Nanobody design against a TIGR02301 family protein

The target was a TIGR02301 family protein, or possibly one domain of it.

Target sequence: MRYPFLMAGLLLIAAPAQAADDHTRSTYVTIVLQAFAAKVQCPNTDVAYQDLVQRAQQMQLPDGTTEQVRKAIAWMHTGGKMGEKQADDVMAEVAVATQMTDLDQRRLGMSNWCEKQKTSLAGLIRSKGG

Its site was mostly helical. One stretch carried W75, M76 and H77, a loop ran through G79, G80 and K85, and a helical face extended from D88 to R106.

Starting nanobody: QVQLVESGGGLVQAGGSLRLSCAASGFVVKYFNVGWYRQAPGKQRELVAAIARGGDTKYGDSVKGRFTISRGNAKNTVYLQMNSLSVEDTAVYYCARLLRSIGYLTSGDELNYWGQGTQVTVSS

Predicted starting complex, target first:
């Protein structure tokens, strides 16, 4: 493994006690957004919420980051009717993730995009009922 | 889902002014690149004005100095103030949420989210 920090998207286990940088959180925001987008837009798909929480911990993000991001996504995508507005930097990361996801879906088509998420979000999404 | 609804179009005399509005839903305008395009009969759709989420603006050459794009974040709305109108400004005006950086707006506009358009007609 030549780039363990790059593969994990975070500093390794020897990382300092400092909060994760903006790149690490923005990567996580994209993961969460795509998981919830798959739940809404892909057939027979659910979110493995506890696994999203574990992923944030593995990435050394603060406790509560998953819920913060979920609230921000809901706020952004309902025009403020649901969820809860977060700090502007978090909201900007949600907007970037939204743009990236929209572009991917339009380029791939929804069926292909959904199929891709089974691999890219393995362990973070699952079949309903299973 | 993402919706953009234009209003404020109509008939105006040359030399006059008009303000277009674009009400957005399904996203928060403050955090996205947004803009206006227009299409006259028999012509390709062209950029009129864009505003990036950071506030930077870009204008088409034919409207620079006459038109101003802005947004009202409290109303989740994008505005186009059009001054010194001429017959050449007659077109359908479309609001868009832009999927590309405003530095790259000369291509790929089919990927944007588009409103249904509002007609602007300038009479001599």
């Amino acid at each position: 493994m030549r780039y363990p920090f790059l593969m994990a998207g975070l500093l390794l286990i020897a990382a300092p006690a400092q909060a994760a940088d903006d790149h690490t959180r923005s990567t996580y925001v994209t993961i969460v957004l795509q998981a919830f987008a798959a739940k809404v837009q892909c057939p027979n798909t659910d979110v493995a919420y506890q696994d999203l929480v574990q992923r944030a911990q593995q990435m050394q993000l603060p406790d509560g980051t998953t819920e913060q991001v979920r609230k921000a996504i809901a706020w952004m995508h309902t025009g403020g009717k649901m969820g809860e507005k977060q700090a502007d930097d978090v909201m900007a990361e949600v907007a970037v993730a939204t743009q990236m996801t929209d572009l991917d879906q339009r380029r791939l088509g929804m069926s292909n995009w959904c199929e891709k998420q089974k691999t890219s979000l393995a362990g973070l999404i699952r079949s309903k009922g299973g | 889902q993402v919706q953009l609804v234009e209003s404020g179009g109509g008939l105006v005399q040359a030399g006059g002014s008009l303000r277009l509005s674009c009400a957005a839903s399904g996203f928060v305008v403050k955090y996205f690149n947004v803009g206006w395009y227009r299409q006259a009969p028999g012509k390709q759709r062209e950029l009129v004005a864009a505003i990036a989420r950071g506030g930077d603006t870009k204008y088409g050459d034919s409207v620079k100095g006459r038109f101003t794009i802005s947004r009202g974040n409290a109303k989740n709305t994008v505005y186009l103030q059009m001054n010194s109108l001429s017959v050449e400004d007659t077109a359908v005006y479309y609001c868009a949420r832009l999927l590309r950086s405003i530095g790259y707006l000369t291509s790929g506009d089919e990927l944007n989210y588009w409103g249904q358009g509002t007609q602007v007609t300038v009479s001599s």

Residues are numbered sequentially along each chain, without antibody conventions. Every structure and effect on binding described here came from computation, not experiment. Each mutant was made from the best design so far, called the parent, and compared with it.

1. As long as R97N and L98N were included, the binder was predicted to fall far short of the parent. In CDR3, R97 had formed a salt bridge with target D102 and a hydrogen bond with target Q99, which also had a backbone hydrogen bond with binder L98. The mutant could not be placed reliably. Short, neutral asparagine cannot replace that salt bridge, though either swap could have caused the loss.

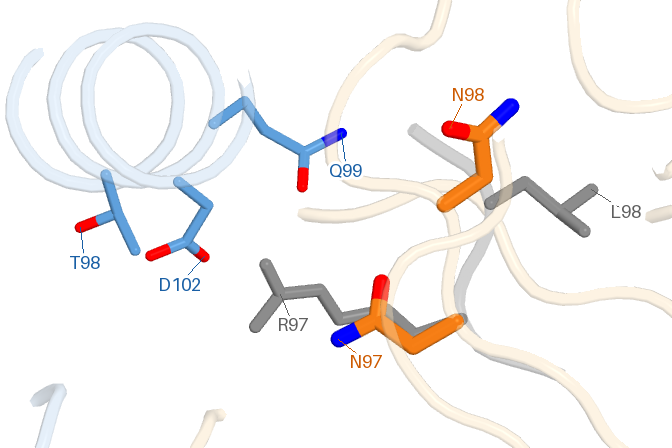
R97N and L98N laid onto the parent's pose, with old side chains in gray, new ones in orange, and target T98, Q99 and D102 in blue. Each close-up shows one of several predicted models, with close polar atoms joined by dashes; the description keeps to bonds found in a majority of the models.

2. Consider L111F with Y113I, which greatly worsened predicted binding. In the parent's CDR3, L111 made a backbone hydrogen bond with target R106, while Y113 lay against target D102 and hydrogen-bonded to it. No dependable binding mode emerged for the mutant. Trading a flat ring for branched isoleucine may have spoiled the fit, as may the added bulk at 111.

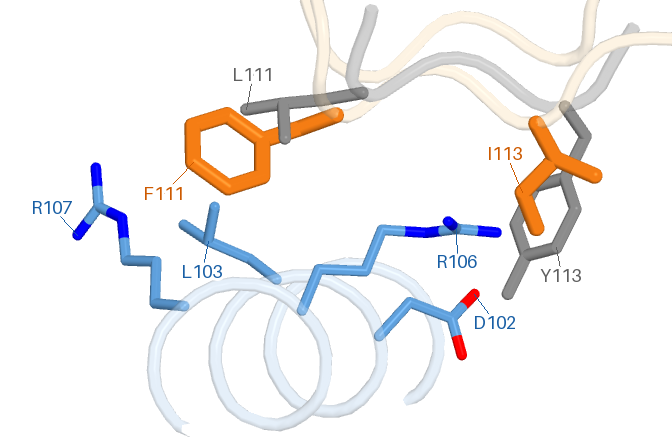
L111F and Y113I beside target D102, L103, R106 and R107.

3. G26L and N112W rendered the binder less potent in the prediction. G26 in CDR1 had only grazed target M76 and H77, and N112 in CDR3 had made a backbone hydrogen bond with target R106. Both swaps added large hydrophobic side chains that perhaps lacked room, but the mutant's position was too uncertain to tell.

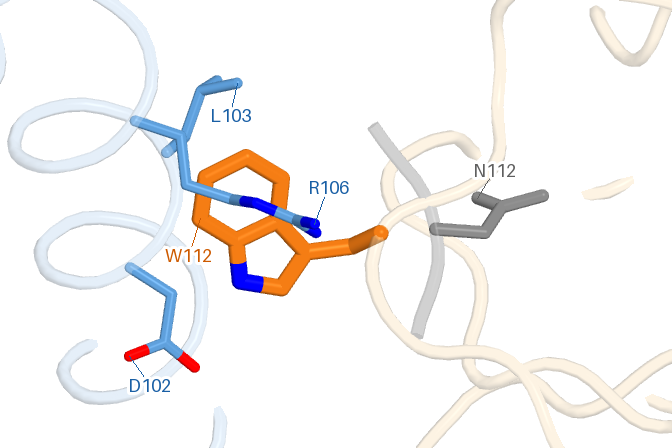
N112W laid onto the parent's pose near target D102, L103 and R106.

4. Taken as a pair, Y31D and R100T were expected to bind far less tightly than the parent. Y31 in CDR1 had rested on target M76 and M91 and hydrogen-bonded to D88, while R100 in CDR3 sat near the like charge of target R107. No convincing complex was found. Aspartate plausibly gave up the methionine packing and repelled D88, although the swap at 100 may also have mattered.

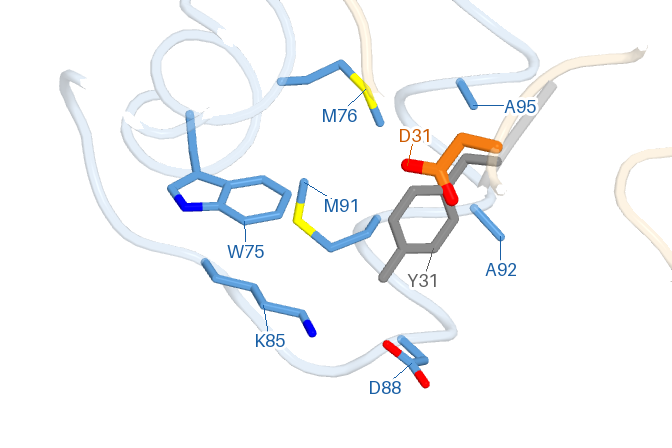
Y31D laid onto the parent's pose among target W75, M76, D88 and M91.

5. For Y113F, the computed verdict was a likely tighter binder. Removing the hydroxyl cost the hydrogen bond to target D102, but the ring stayed against that residue and now met target R106 too. This suggested that the position gained more from ring packing, for which arginine offers a broad surface, than from the polar bond. The mutant became the parent.

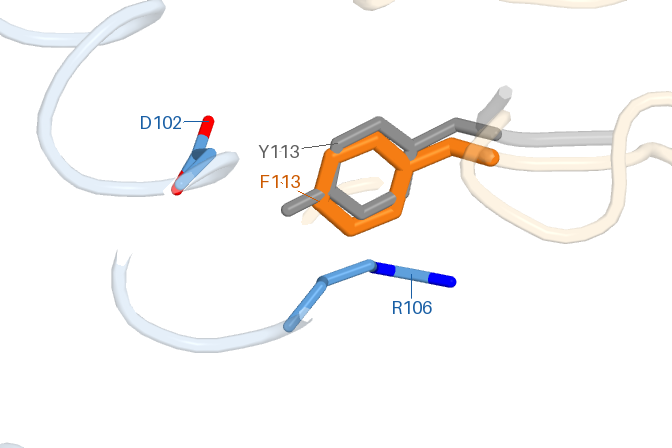
Y113F beside target D102 and R106.

6. Next to the parent, the mutant with F32H and L111D was modelled as binding far worse. F32 in CDR1 had nestled among target M76, A95, T98 and Q99, and binder L111 had made its backbone bond with target R106. The mutant had no trustworthy placement. Both swaps made a hydrophobic side chain more polar, and this comparison could not separate them.

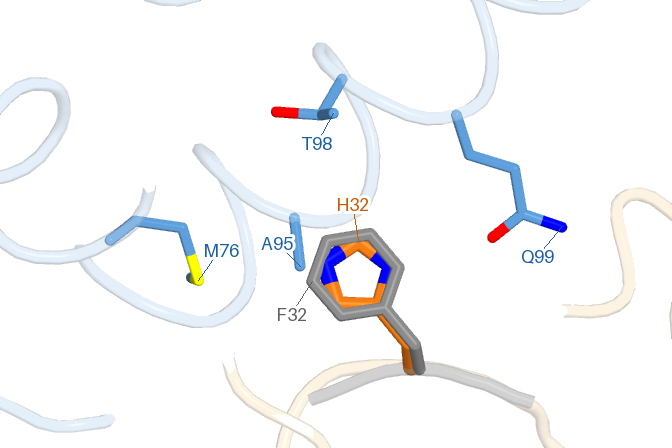
F32H among target M76, A95, T98 and Q99.

7. With R97H and F113D included, the binder was predicted to underperform the parent by a wide margin. Binder R97 had bonded to target Q99 and D102, and F113 had leaned on target D102 and R106. The new contacts could not be established. Replacing the positive partner of D102 with a mostly neutral histidine, while adding an acid nearby, probably suited this patch poorly.

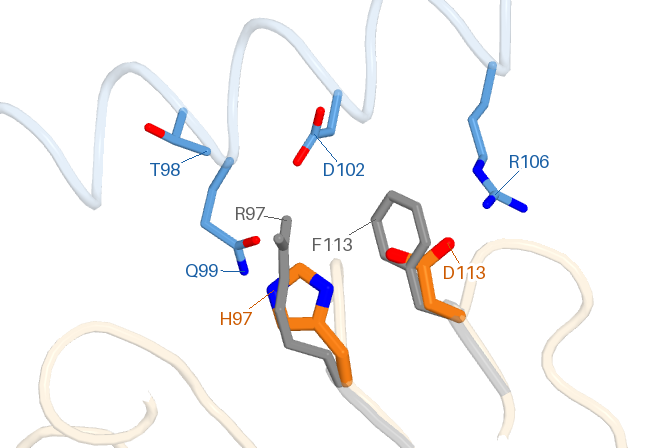
R97H and F113D laid onto the parent's pose near target T98, Q99, D102 and R106.

8. Consider R100Y, which sharply worsened computed binding. R100 had no consistent contact with the target in this parent, and the mutant could not be positioned with confidence, so the contacts did not explain the result. An effect of the aromatic side chain on the shape of CDR3 was one possibility.

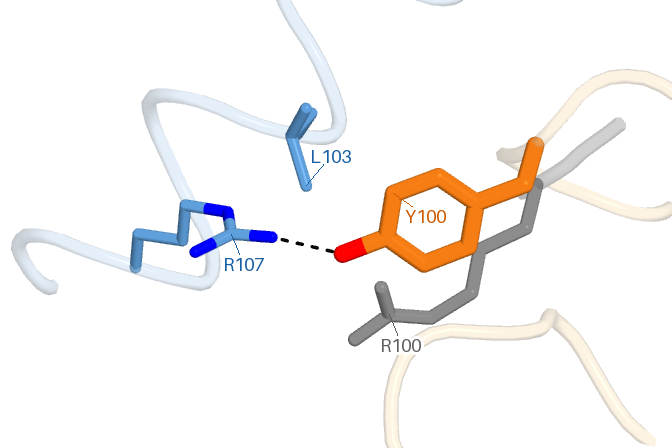
R100Y near target L103 and R107.

9. F32H rendered the binder far less potent in the model. The phenylalanine had been seated against target M76, A95, T98 and Q99, and with histidine no reliable complex emerged. A smaller, more polar ring apparently could not fill that role. This swap alone was enough for a loss like that of mutant 6, which left the effect of L111D open.

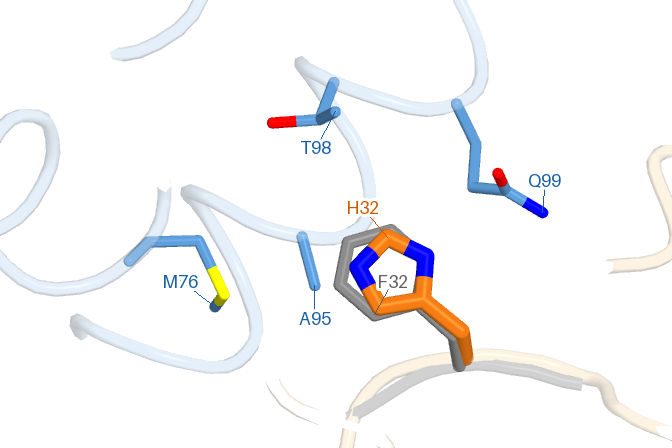
F32H laid onto the parent's pose among target M76, A95, T98 and Q99.

10. Taken together, K30R and N112H were expected to bind more tightly than the parent. In CDR1, arginine kept the lysine's salt bridge with target D88 and remained near the positive target K85. In CDR3, histidine kept the backbone hydrogen bond with target R106. These unchanged contacts did not explain the gain or assign it to either swap. Both were carried forward.

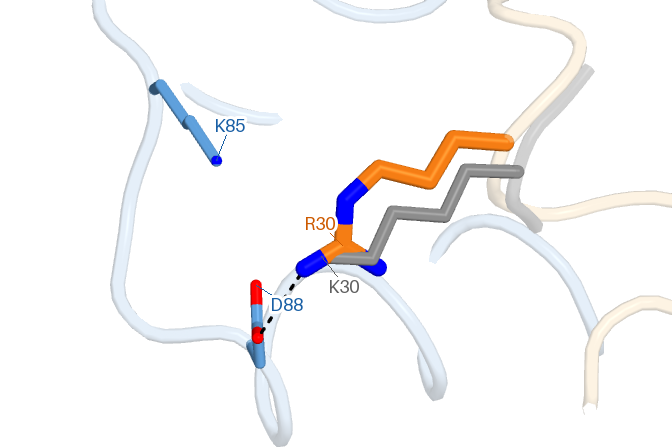
K30R beside target K85 and D88.

11. For R30E, the prediction was a binder roughly on par with the parent. The salt bridge with target D88 gave way to two neighbouring negative charges, while the like-charge pairing with target K85 disappeared. Those effects may have offset each other, or charge at this position may simply have counted for little. The parent kept R30.

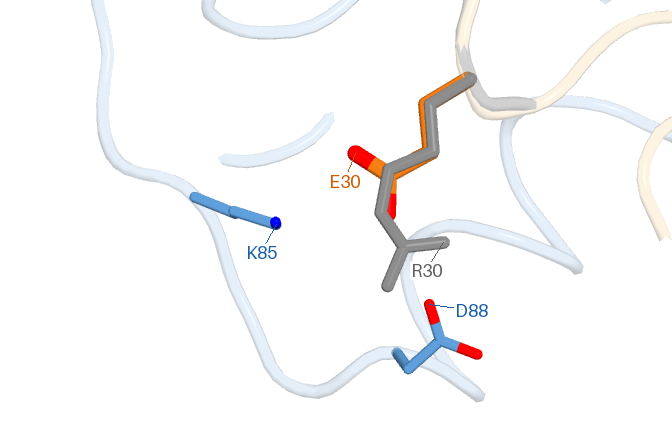
R30E beside target K85 and D88.

12. Next to the parent, the mutant with R30K and F113Y was computed to bind worse. K30 still paired with target D88 and lay near K85. Y113 touched target D102 but no longer R106, and binder R97 lost its hydrogen bond to target Q99. In light of mutant 5, the returning hydroxyl was a plausible cause, though it was not isolated here. Neither reversion was kept.

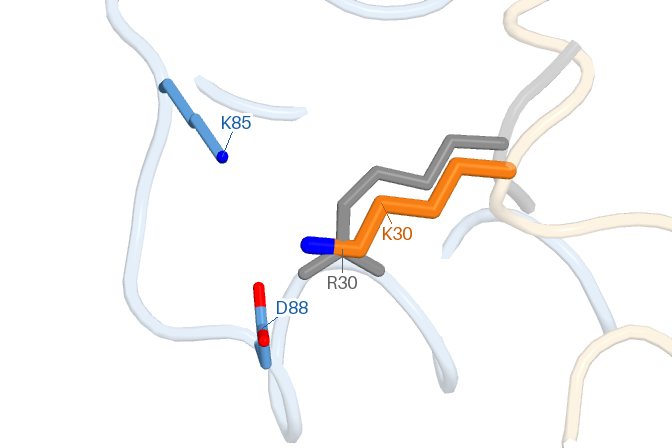
R30K beside target K85 and D88.

13. As long as R100K and L111D were included, the binder was predicted to outbind the parent. D111 retained the leucine's backbone bond and packing with target R106 and added a salt bridge to it. K100 just brushed target Q99, and binder R30 was no longer close to target K85. The new charge pair was the most evident explanation, although neither swap was tried alone. Both entered the parent, and the result further pointed to F32H as the trouble in mutant 6.

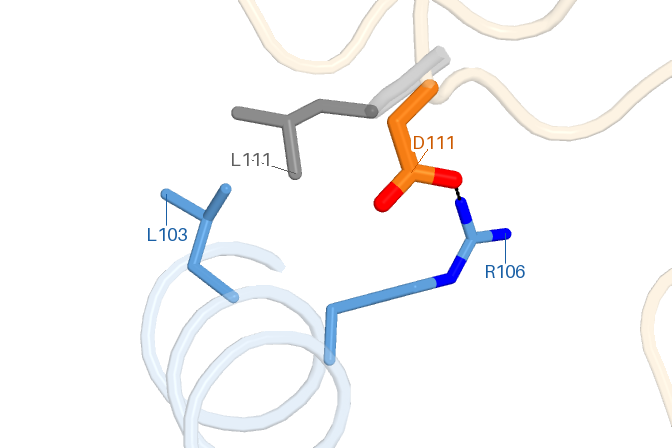
L111D beside target L103 and R106.

14. Consider G26F with F32P, which made modelled binding much worse. Binder G26 had lightly touched target M76 and H77, and F32 had pressed against target M76, A95 and T98. The mutant's placement was unresolved. Proline removed the aromatic ring and restricted the backbone, while phenylalanine replaced a flexible glycine, so either could have distorted CDR1.

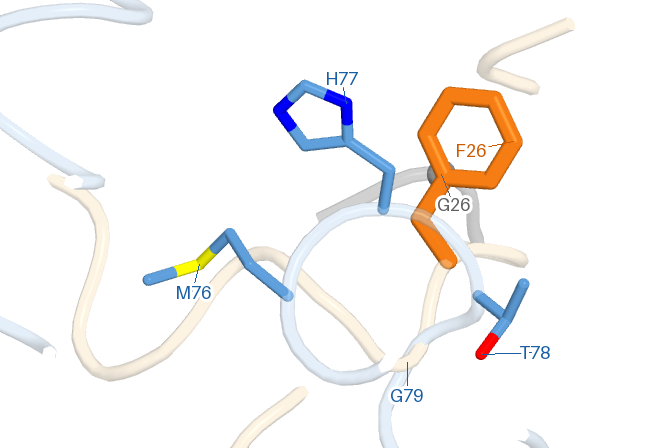
G26F laid onto the parent's pose near target M76, H77, T78 and G79.

15. G26A and D111E rendered the binder less potent, according to the computation. A26 skimmed target M76 and H77 just as glycine had. E111 kept the backbone bond with target R106 but lost the packing and salt bridge, and binder H112 lost its own backbone bond to that arginine. Glutamate's extra carbon may have put the same charge in a less useful place, though a contribution from G26A was not excluded.

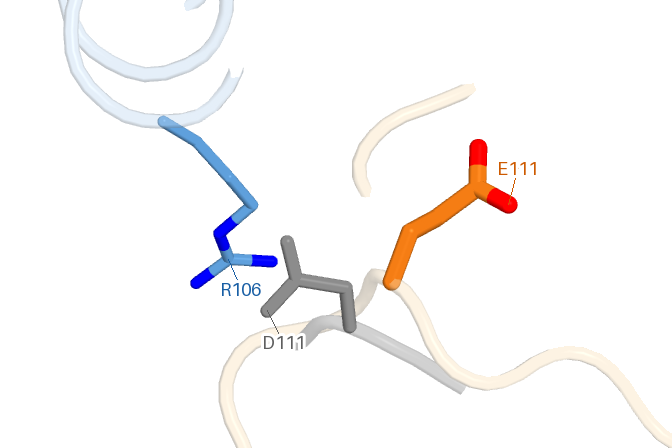
D111E beside target R106.

16. Taken together, Y31M and F113Y were expected to hold the target far less tightly than the parent did. Binder Y31 had contacted target W75, M76 and M91 and hydrogen-bonded to D88, while F113 lay on target D102 and R106. No credible arrangement emerged for the mutant. Methionine offers neither a ring nor a hydroxyl, which probably compounded the cost of restoring tyrosine at 113.

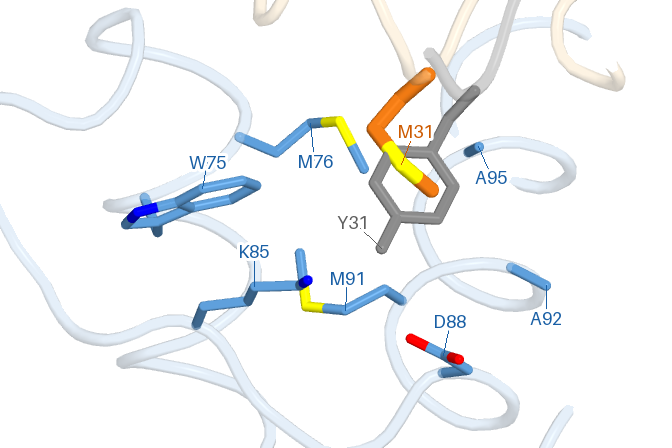
Y31M among target W75, M76, D88 and M91.

17. For V28L with Y31E, the computed verdict was a much looser binder. In CDR1, V28 had fitted against target W75, M76 and G79, sharing the first two with Y31. The mutant could not be located reliably on the target. As with aspartate in mutant 4, an acid at 31 likely sacrificed packing and repelled target D88, and the larger leucine may have added crowding.

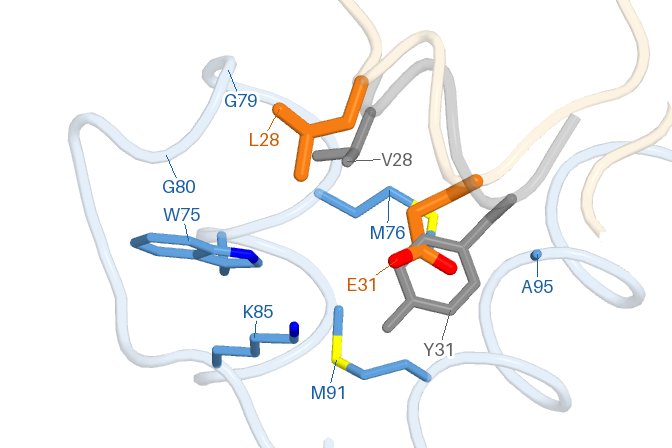
V28L and Y31E among target W75, M76, G79, K85 and M91.

The best design overall was mutant 13, which carried K30R, R100K, L111D, N112H and Y113F. It was predicted to bind far better than the starting nanobody, and its interface was modelled with moderate confidence.

Final sequence: QVQLVESGGGLVQAGGSLRLSCAASGFVVRYFNVGWYRQAPGKQRELVAAIARGGDTKYGDSVKGRFTISRGNAKNTVYLQMNSLSVEDTAVYYCARLLKSIGYLTSGDEDHFWGQGTQVTVSS

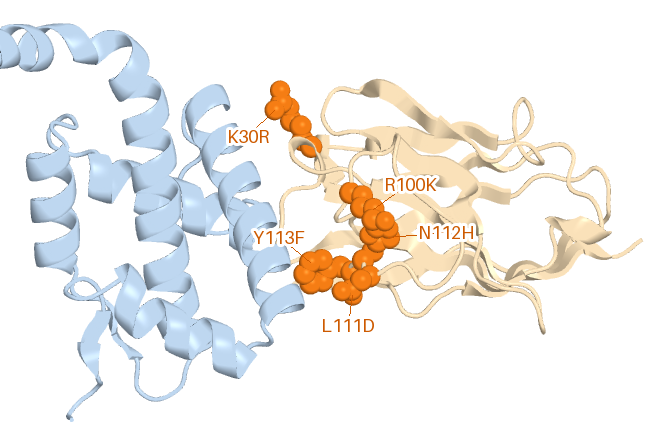
The final complex, with the target in pale blue, the binder in pale orange, and side chains that differ from the start as orange spheres.

The predictions favored a binder that covered the target's hydrophobic patch with CDR1. Binder V28 sat on target W75, M76 and G79. Tyrosine at 31 supplied both a ring for target W75, M76 and M91 and a hydrogen bond to D88, although its replacements were only tried alongside other swaps. Position 32 called for a nonpolar ring against target M76, A95 and T98. Position 30 was more forgiving: arginine paired with target D88, but glutamate did about as well.

Along the polar end of the helix, the predictions favored complementary charges and close packing from CDR3. Binder R97 engaged target Q99 and D102, supported by a backbone bond from L98 to Q99 and by L99 lying against target Q99, L103 and R106. Around target R106, the preferred combination was a short acid at 111, backbone bonds from 111 and 112, and phenylalanine at 113.

The clearest things to avoid, each isolated by a single swap, were histidine at 32, tyrosine at 113, and tyrosine at 100, where only long, positive side chains appeared in favored designs. On the weaker evidence of paired swaps, the predictions also disfavored replacing Y31 or R97, placing acids at 31 or 113 near the target's aspartates, lengthening D111, and enlarging G26.